# Mutations in an antibody Fv against NEQ431

Target, UPF0215 protein NEQ431 from Nanoarchaeum equitans: MKKFARFIGIDDGYFVRNVHKKTKLIGAITKHTILDGVLSREITIDGDDVSEKIIDMIKNSNHYYQIRGIILYGITFAGFNIADVELIYKNLGLPIIIVMERPPKDIFYKAIEKYKPNGIELIKKAGPIYKTKTPFGYTYYQVYGIDKDTASNIINNLAIVSKIPEPARVAHMIARGVTKGDSSKPRAGGDSNPGPAG

Starting Fv: VH: QVQLQESGPGLVKPSETLSLTCTVSGGSISDYYVHWVRQAPGKGLEWLGYIYYSGSTDYNTPFTSRLTISVDTSKNQFSLKLSSVTAADTAVYYCARDEETSESGSGSIFEGYFDYWGQGTLVTVSS VL: EIVLTQSPDFQSVTPKEKVTITCRASQSIGSSIHWYQQKPDQSPKLLIKYASESFSGIPSRFSGSGSGTDFTLTINSLEAEDAATYYCQQSNSWPYTFGQGTKLEIK

This is the structural model for those sequences.
Amino acid sequence: MKKFARFIGIDDGYFVRNVHKKTKLIGAITKHTILDGVLSREITIDGDDVSEKIIDMIKNSNHYYQIRGIILYGITFAGFNIADVELIYKNLGLPIIIVMERPPKDIFYKAIEKYKPNGIELIKKAGPIYKTKTPFGYTYYQVYGIDKDTASNIINNLAIVSKIPEPARVAHMIARGVTKGDSSKPRAGGDSNPGPAG
Amino acid sequence: QVQLQESGPGLVKPSETLSLTCTVSGGSISDYYVHWVRQAPGKGLEWLGYIYYSGSTDYNTPFTSRLTISVDTSKNQFSLKLSSVTAADTAVYYCARDEETSESGSGSIFEGYFDYWGQGTLVTVSS
Amino acid sequence: EIVLTQSPDFQSVTPKEKVTITCRASQSIGSSIHWYQQKPDQSPKLLIKYASESFSGIPSRFSGSGSGTDFTLTINSLEAEDAATYYCQQSNSWPYTFGQGTKLEIK
């Protein structure tokens, strides 16, 4: 992988369902692992607009022609706003890697069936889930427009402080920071792993 | 710190309705699910169902015709009603918290483990 | 419905020994297994989440491992206070289910 390749990591911000109508969508552009730009949009909680917002955010950025790939932090955003990887790829011509800490549980698919049934086909478009070993544990991922071995190399080159690649990790921190005021995860019963901002 | 406490009658007659309340204190109920779990004397744990603070529920299959779980957000209280009880429903009844996950990249919207439990309340079904 | 089968059902153990409890799922559940300790007349207490992640405040002698269908709870140096019943619980599928329990007693 080129030392100076740019990737955009994408994640959504904090929200409380039934209180908030919208939350932030953050794109973090890195030159390798160094933050090079931040993009933002708003998306609808449990809505259908995340794919168009991703396309608009990237296509209208000063970085579009330098970005080599998109790293999504999960396929769902703001609850049940589900990314259409086929639509995104078709409009941007950029490979997509979806990263996760854990493989989805059966109850995740049951929740989609119950609460967002038209999202099932979007889930299927993302294809099978692979895993790759990093120094920080196993990262789970799906690919669109790129082969799984190339994606594994990208993940390992960009995962420098956690098993989540820097573009997605930084997007997560920014998204929580701007929506919740602090990027740190709240402690639950004395949990010993505070976030980077804490 | 979040605390859960079960309350209700300890003795219920056969064929009547068992009714329990779970009171939540020390936190907001907006970010988690309350589950009901029971344990017959000398037996293991049995999941009954859950409720989200918005009123959405799901029940374990054997109980779908007899179980009602509800919420009163103004009182920070969840309730369980089990109709047509028999001696087989004699158990310690627990309420337990399962919070909605805030982690990105998770394959689930639930954490899936119970970090807070009430102390439990014994309900005996006897004539 | 996912059945969790624990082994052994009961074990009498000497302090400072290593104790291993297994939990087998009737189908793959990834790492969505959690372990609880329950002492007499008390509520269950969470020990391990997601197969191997220690819950906050849990002594380091407790550890968990496994993925898929086979999971293990290990107590590396048993203490007298560890006499209790231990349960595994899965959260991969509805309904949530528990293993039948493993009772540990001190000799």
């Amino acid at each position: 992988m080129k030392k100076f390749a740019r990737f955009i990591g994408i994640d959504d911000g904090y929200f409380v369902r039934n209180v908030h109508k919208k939350t932030k969508l953050i794109g973090a552009i890195t030159k390798h692992t160094i933050l090079d730009g931040v993009l933002s949009r708003e998306i609808t909680i449990d809505g259908d607009d995340v794919s168009e917002k991703i396309i608009d955010m990237i296509k209208n950025s000063n970085h579009y022609y330098q970005i080599r790939g998109i790293i999504l932090y999960g396929i769902t955003f703001a609850g049940f706003n589900i990314a259409d990887v086929e639509l995104i790829y078709k409009n941007l011509g950029l490979p997509i890697i979806i990263v996760m800490e854990r493989p989805p549980k059966d109850i995740f698919y049951k929740a989609i069936e119950k609460y967002k049934p038209n999202g099932i086909e979007l889930i299927k478009k993302a294809g099978p889930i692979y895993k790759t070993k990093t120094p920080f544990g196993y990262t789970y991922y799906q690919v669109y427009g790129i082969d799984k071995d190339t994606a594994s190399n990208i993940i390992n080159n960009l995962a420098i402080v956690s098993k989540i690649p820097e573009p997605a990790r930084v997007a997560h921190m920014i998204a929580r920071g701007v929506t919740k005021g602090d990027s740190s995860k709240p402690r639950a019963g004395g949990d010993s792993n505070p976030g980077p901002a804490g | 710190q979040v605390q859960l406490q079960e309350s209700g009658p300890g003795l219920v007659k056969p064929s009547e309705t068992l009714s329990l309340t779970c009171t939540v204190s020390g936190g907001s109920i907006s970010d988690y699910y309350v589950h009901w779990v029971r344990q017959a004397p000398g037996k293991g744990l049995e999941w009954l169902g859950y409720i989200y603070y918005s009123g959405s529920t799901d029940y374990n299959t054997p109980f779908t015709s007899r179980l009602t779980i509800s919420v009163d957000t103004s009182k920070n209280q969840f309730s369980l009603k089990l109709s047509s009880v028999t001696a087989a429903d004699t158990a310690v009844y627990y309420c337990a918290r399962d919070e909605e996950t805030s982690e990105s990249g998770s394959g689930s919207i639930f954490e899936g483990y119970f970090d807070y439990w009430g102390q439990g309340t014994l309900v005996t079904v006897s004539s | 419905e996912i059945v969790l089968t624990q082994s052994p059902d009961f074990q009498s153990v000497t302090p400072k020994e290593k104790v291993t409890i297994t939990c087998r799922a009737s189908q793959s559940i990834g790492s969505s297994i959690h372990w609880y300790q329950q002492k007499p007349d008390q509520s269950p207490k969470l020990l391990i989440k997601y197969a191997s992640e220690s819950f906050s405040g849990i002594p380091s002698r407790f550890s968990g491992s496994g993925s898929g269908t086979d999971f293990t709870l290990t107590i590396n140096s048993l203490e007298a206070e560890d006499a209790a019943t231990y349960y595994c619980q899965q959260s991969n599928s509805w309904p949530y289910t528990f293993g039948q329990g493993t009772k540990l007693e001190i000799k």

The site centred on the target's E101–K105 loop and the helical residues D106 and I107. CDR-H3 ran along this stretch and reached R17, F80 and K185, while the light chain met R102, K105, D106 and I107.

Binder residues carry H: (heavy) or L: (light), and target residues have no prefix. Numbering is sequential along each chain. All structures and binding effects here were computed, not measured.

## Variant 1: H:S102K + H:E103Q + H:S104Y + H:S108W + L:S32Y

This variant was predicted to bind more tightly than the start and became the running best. In a different pose, CDR-H3's H:K102 formed a salt bridge with D11. H:Q103 gave up salt bridges to R102 and K185 but escaped the like charge of E101. H:Y104 traded hydrogen bonds with D11 and H172 for a largely hydrophobic patch including I75, M100 and F108, while H:W108 only grazed R17. In CDR-L1, L:Y32 lay against R102 and K105 and hydrogen-bonded to the P103 backbone. No single mutation could be credited.

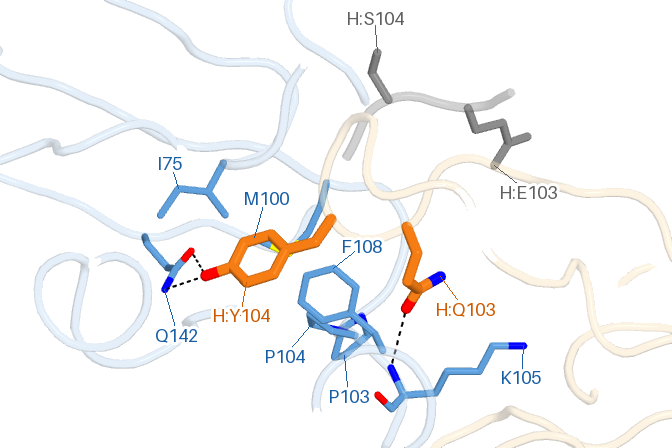
H:S104Y and H:E103Q near I75, M100, P104, F108 and Q142, with old side chains gray, new ones orange and target residues blue. Dashes in these pictures mark polar contacts in a single prediction; a bond that most other predictions lack is treated as absent in the text.

## Variant 2: H:Y53W

Predicted affinity barely moved, and the running best stood. The CDR-H2 tryptophan kept tyrosine's packing on V16 and added V19, but lost the hydrogen bond to the R17 backbone, perhaps an even trade.

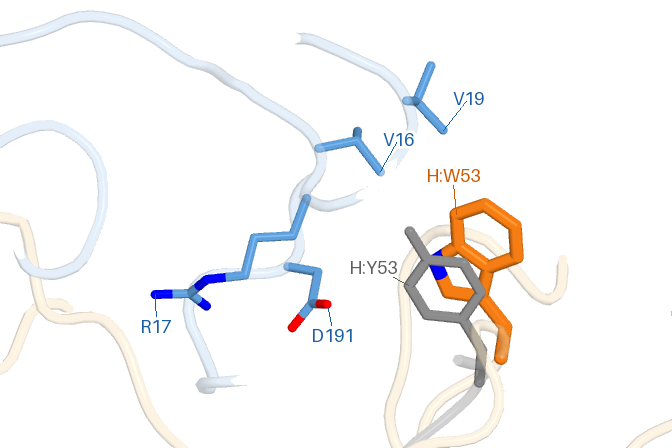
H:Y53W beside V16, R17 and V19.

## Variant 3: H:S106M + L:Y32E

This pair was expected neither to help nor to hurt and was not kept. In CDR-H3, methionine exchanged hydrogen bonds with D12, T76 and G79 for packing against G79, F80 and F108. L:E32 paired its charge with K105 but lost the ring's contacts with R102 and P103.

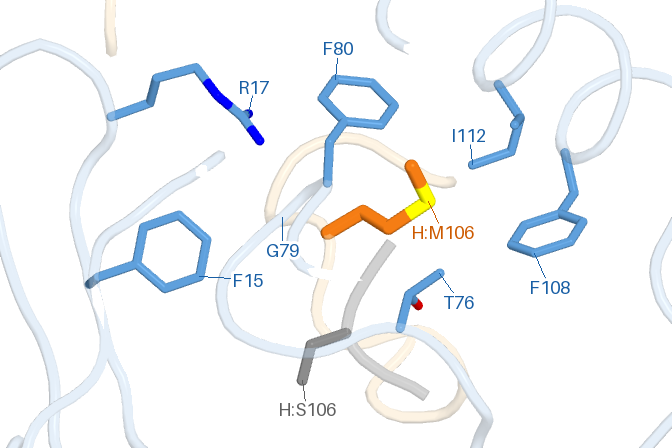
H:S106M among R17, G79, F80 and F108.

## Variant 4: H:S30T + H:S56D + H:T101Q

Predicted binding stayed about level, leaving the running best in place. H:T30 in CDR-H1 settled against V16, but H:D56 in CDR-H2 only brushed N18, and H:Q101 in CDR-H3 hardly reached R102 and K105. The shifted pose cost H:Y53 its contacts with V16 and R17.

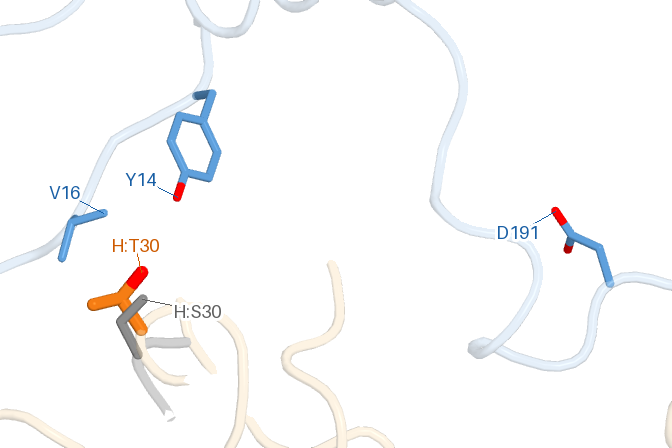
H:S30T near Y14 and V16.

## Variant 5: H:T101V + H:Q103E

These CDR-H3 mutations left predicted affinity essentially unchanged and were dropped. H:E103 retained glutamine's packing on P104 and F108 and added a salt bridge to K105, which H:V101 only skimmed. H:Y53 again lost V16 and R17, possibly offsetting the gain.

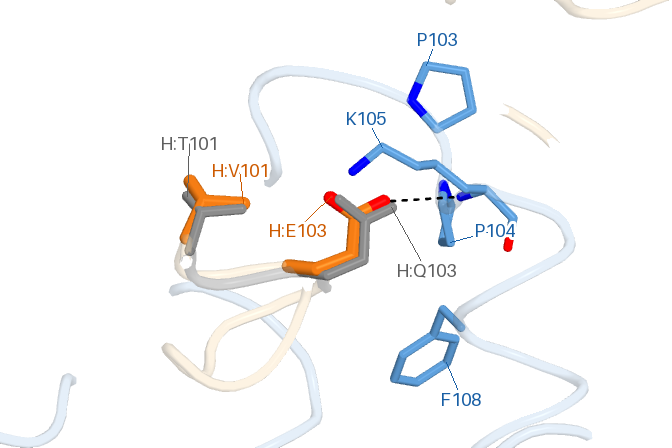
H:Q103E and H:T101V near P104, K105 and F108.

## Variant 6: H:S56D

This mutation was expected to help, giving a new running best. Serine had made no stable contact, whereas aspartate formed a salt bridge with K114 and both hydrogen-bonded to and packed against Y115. A carboxylate suits this helical lysine and tyrosine, and the gain apparently outweighed lost contacts with Y14 and V16. In variant 4 the same aspartate had not reached them, suggesting that its value depended on the pose.

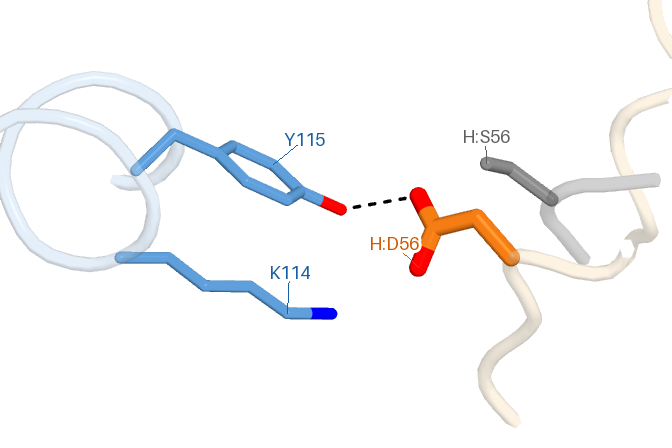
H:S56D beside K114 and Y115.

## Variant 7: H:D56L + H:S106M + H:W108F + L:N92R

Predicted affinity fell sharply, and the variant was discarded. It could not be placed reliably on the target, so no new contacts explain the drop. The replaced residues had all been engaged: H:D56 with K114 and Y115, H:S106 with D12 and T76–G79, H:W108 with R17, F80 and Y115, and CDR-L3's L:N92 with the backbone of D106 and I107. Disturbing them together may have been too much.

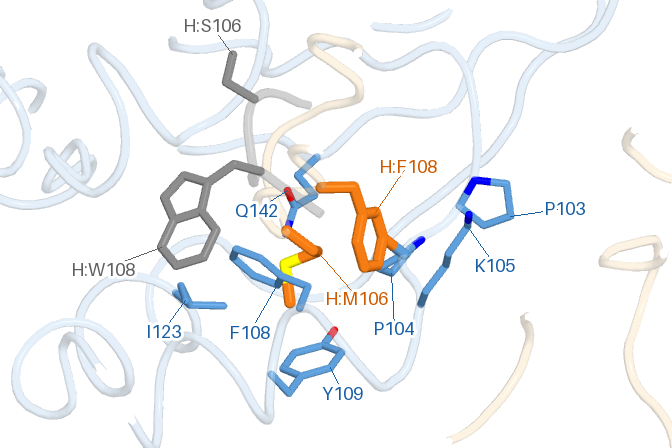
H:S106M and H:W108F with P104, K105, F108 and Y109.

## Variant 8: H:Y50M + H:D56L + H:S106W + L:K49H

This combination was predicted to bind more weakly and was set aside. H:W106 swapped serine's polar network for hydrophobic packing around I75, M100 and F108, and framework residue L:H49 reached G190. In CDR-H2, however, neither H:M50 nor H:L56 held a lasting contact. Losing the aspartate's hold on K114 and Y115 plausibly contributed, though it was not isolated here.

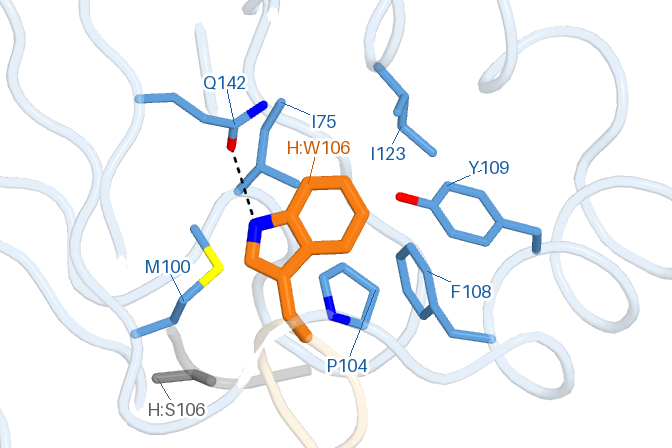
H:S106W among I75, M100, F108, Y109 and I123.

## Variant 9: H:S30T + H:S54T + H:D58E + H:Q103E

Predicted affinity rose, and all four mutations were carried into the running best. Where the serines had made little or no contact, H:T30 hydrogen-bonded to Y14 and touched V16, and H:T54 in CDR-H2 rested on R17. Threonine's extra methyl may suit this loop. H:E58, like the aspartate before it, stayed off the target, and H:E103 left P104, K105 and F108 to sit near the like-charged E101.

The shifted pose added salt bridges from H:D31 to K180 and H:E111 to K185, while those from H:D56 to K114 and H:E100 to R17 broke. H:S30T and H:Q103E had both appeared in neutral variants, so the credit belonged to the set.

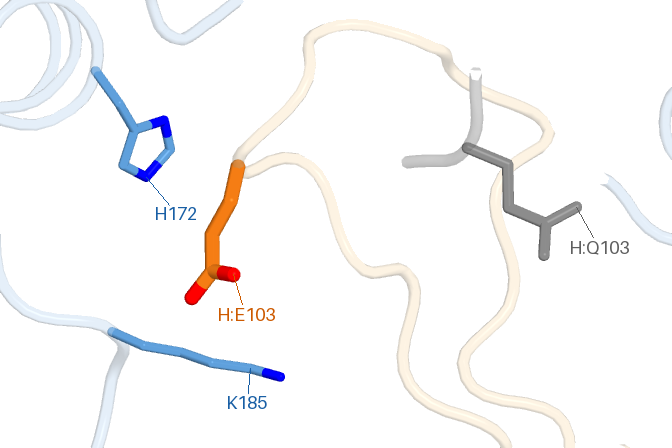
H:Q103E with H172 and K185.

## Variant 10: H:E103N + H:Y104S + L:W94F

The variant was predicted to bind about as tightly as the running best and was not adopted. H:N103 replaced the like-charge contact with a hydrogen bond to E101, and H:S104 hydrogen-bonded to T76, which tyrosine by now only grazed. In CDR-L3, L:F94 preserved packing on I107. Contacts lost at Y14, R17 and Y115 may have cancelled the gains.

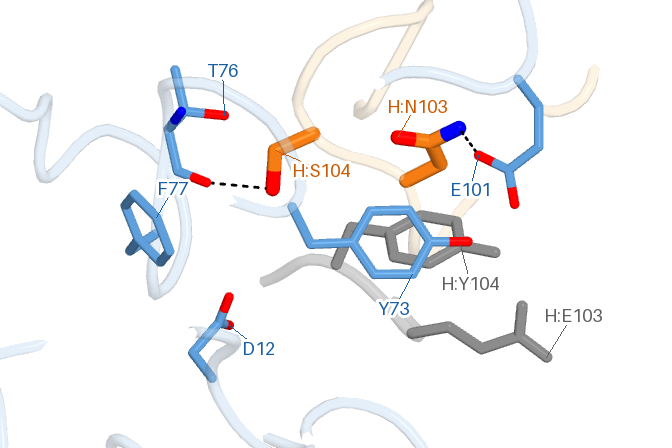
H:Y104S and H:E103N near T76, F77 and E101.

## Variant 11: H:Y116S + L:Y96F

Little change in binding was predicted, so the running best remained. H:Y116 in CDR-H3 had been out of contact, and serine scarcely reached G189. L:F96 in CDR-L3 leaned on I107 as tyrosine had, suggesting that the hydroxyl was dispensable here.

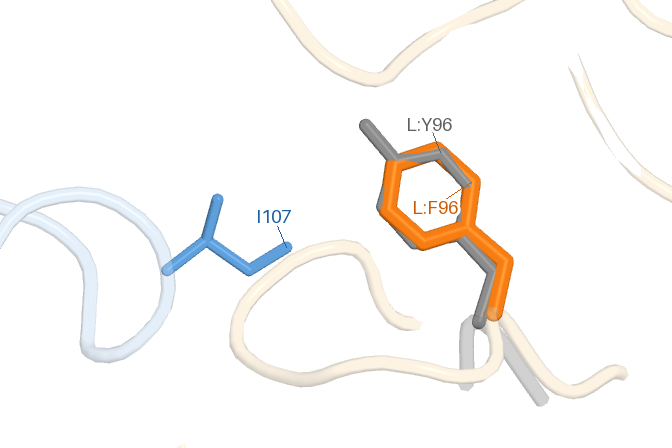
L:Y96F beside I107.

## Variant 12: H:K102R + L:Y96F

Together these mutations were expected to hurt, and neither was kept. Lysine no longer had a stable partner, while arginine formed a salt bridge with D11 and a hydrogen bond with H172. Yet the pose moved: L:F96 nearly left I107, and H:T30, H:D31 and H:T54 lost interactions with Y14, K180 and R17. The new contacts may have come at the expense of better ones.

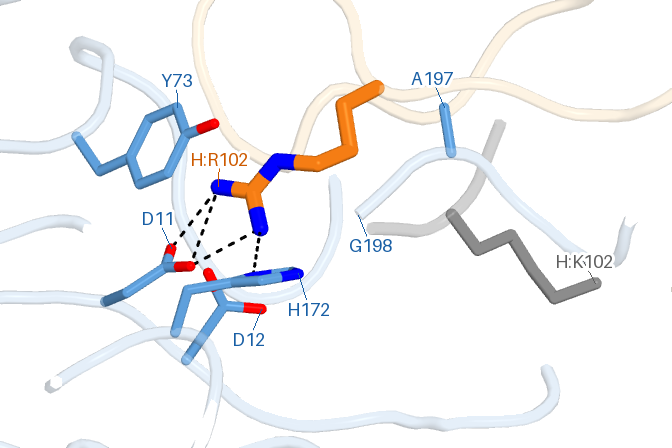
H:K102R among D11, Y73 and H172.

## Variant 13: H:E58D + H:T101Q + L:Y96F

Weaker binding was predicted, and the running best held. H:Q101 gained a hydrogen bond to the R187 backbone, L:F96 stayed on I107, and neither acid at H:58 engaged the target. Losses elsewhere offered a possible explanation: the H:T30 bond to Y14, and packing by H:T54 on R17 and H:F110 on I107.

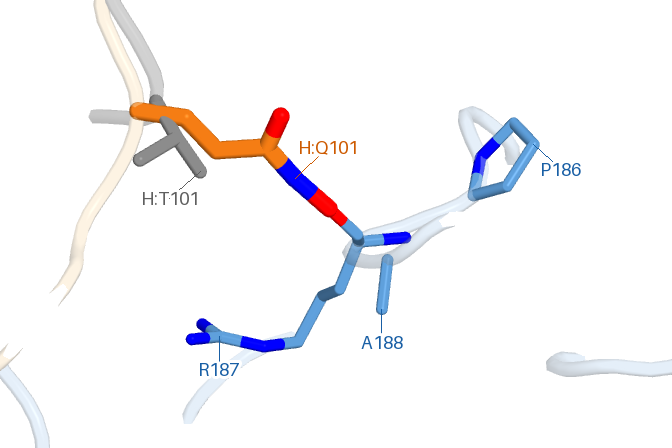
H:T101Q near P186, R187 and A188.

## Variant 14: H:E58D + H:T101V + L:Y96F

Predicted affinity fell, and the mutations were not retained. Unlike threonine, H:V101 lay along G190–N193 near the target's C-terminus. H:D58 remained unengaged, L:F96 slipped to the edge of I107, and contacts with R17 and Y115 were lost. Both substitutions at H:101 had appeared in neutral variants, as had L:Y96F, and H:E58D was never tested alone, so the cause stayed unresolved.

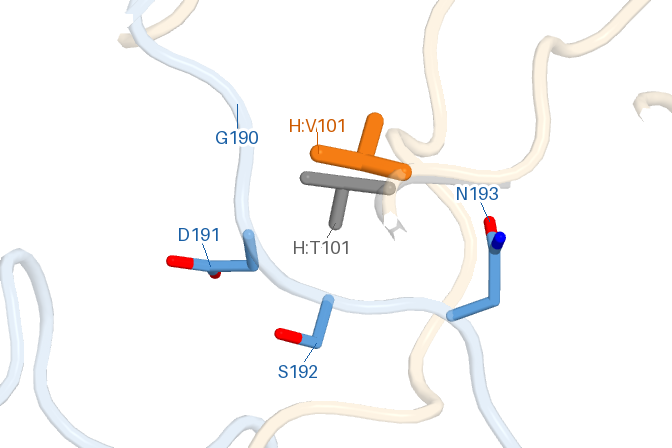
H:T101V alongside G190, D191, S192 and N193.

## The final design

Variant 9 was the overall best and was predicted to bind far more tightly than the start, with a confidently modelled interface. It carried H:S30T + H:S54T + H:S56D + H:D58E + H:S102K + H:S104Y + H:S108W + L:S32Y, with H:103 back at glutamate.

Final Fv: VH: QVQLQESGPGLVKPSETLSLTCTVSGGSITDYYVHWVRQAPGKGLEWLGYIYYTGDTEYNTPFTSRLTISVDTSKNQFSLKLSSVTAADTAVYYCARDEETKEYGSGWIFEGYFDYWGQGTLVTVSS VL: EIVLTQSPDFQSVTPKEKVTITCRASQSIGSYIHWYQQKPDQSPKLLIKYASESFSGIPSRFSGSGSGTDFTLTINSLEAEDAATYYCQQSNSWPYTFGQGTKLEIK

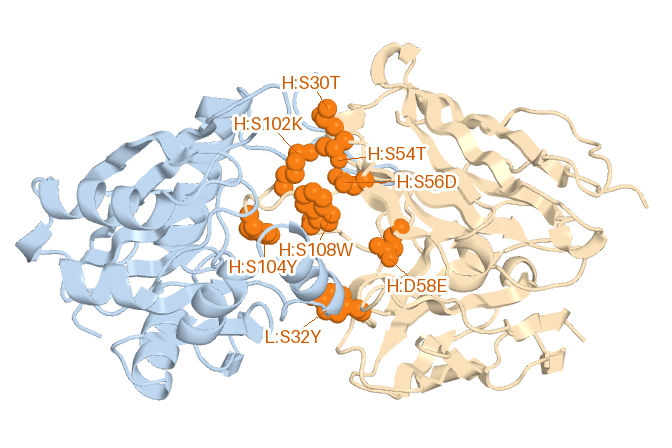
The whole final complex, with the target pale blue, the binder pale orange and side chains that differ from the start as orange spheres.

## What this target wants from a binder

The predictions favored aromatic packing at the centre: H:W108 against R17, F80, A111 and Y115; H:F110, L:W94 and L:Y96 around I107; and L:Y32 and L:Y50 along R102. L:N92 held the backbone of D106 and I107.

Around this they favored acids facing basic residues, with H:D31 at K180, H:E99 and H:E111 at K185, and L:E53 at R102. Aspartate at H:56, facing Y115, was the only gain traced to one mutation. The hydroxyl-bearing H:T30, H:Y53 and H:T54 held the Y14–R17 loop.

The predictions disfavored combinations that put leucine at H:56 and a bulky residue at H:106. They also disfavored variants that gained CDR-H3 contacts with D11 or the C-terminal stretch while loosening the hold on the Y14–R17 loop and I107.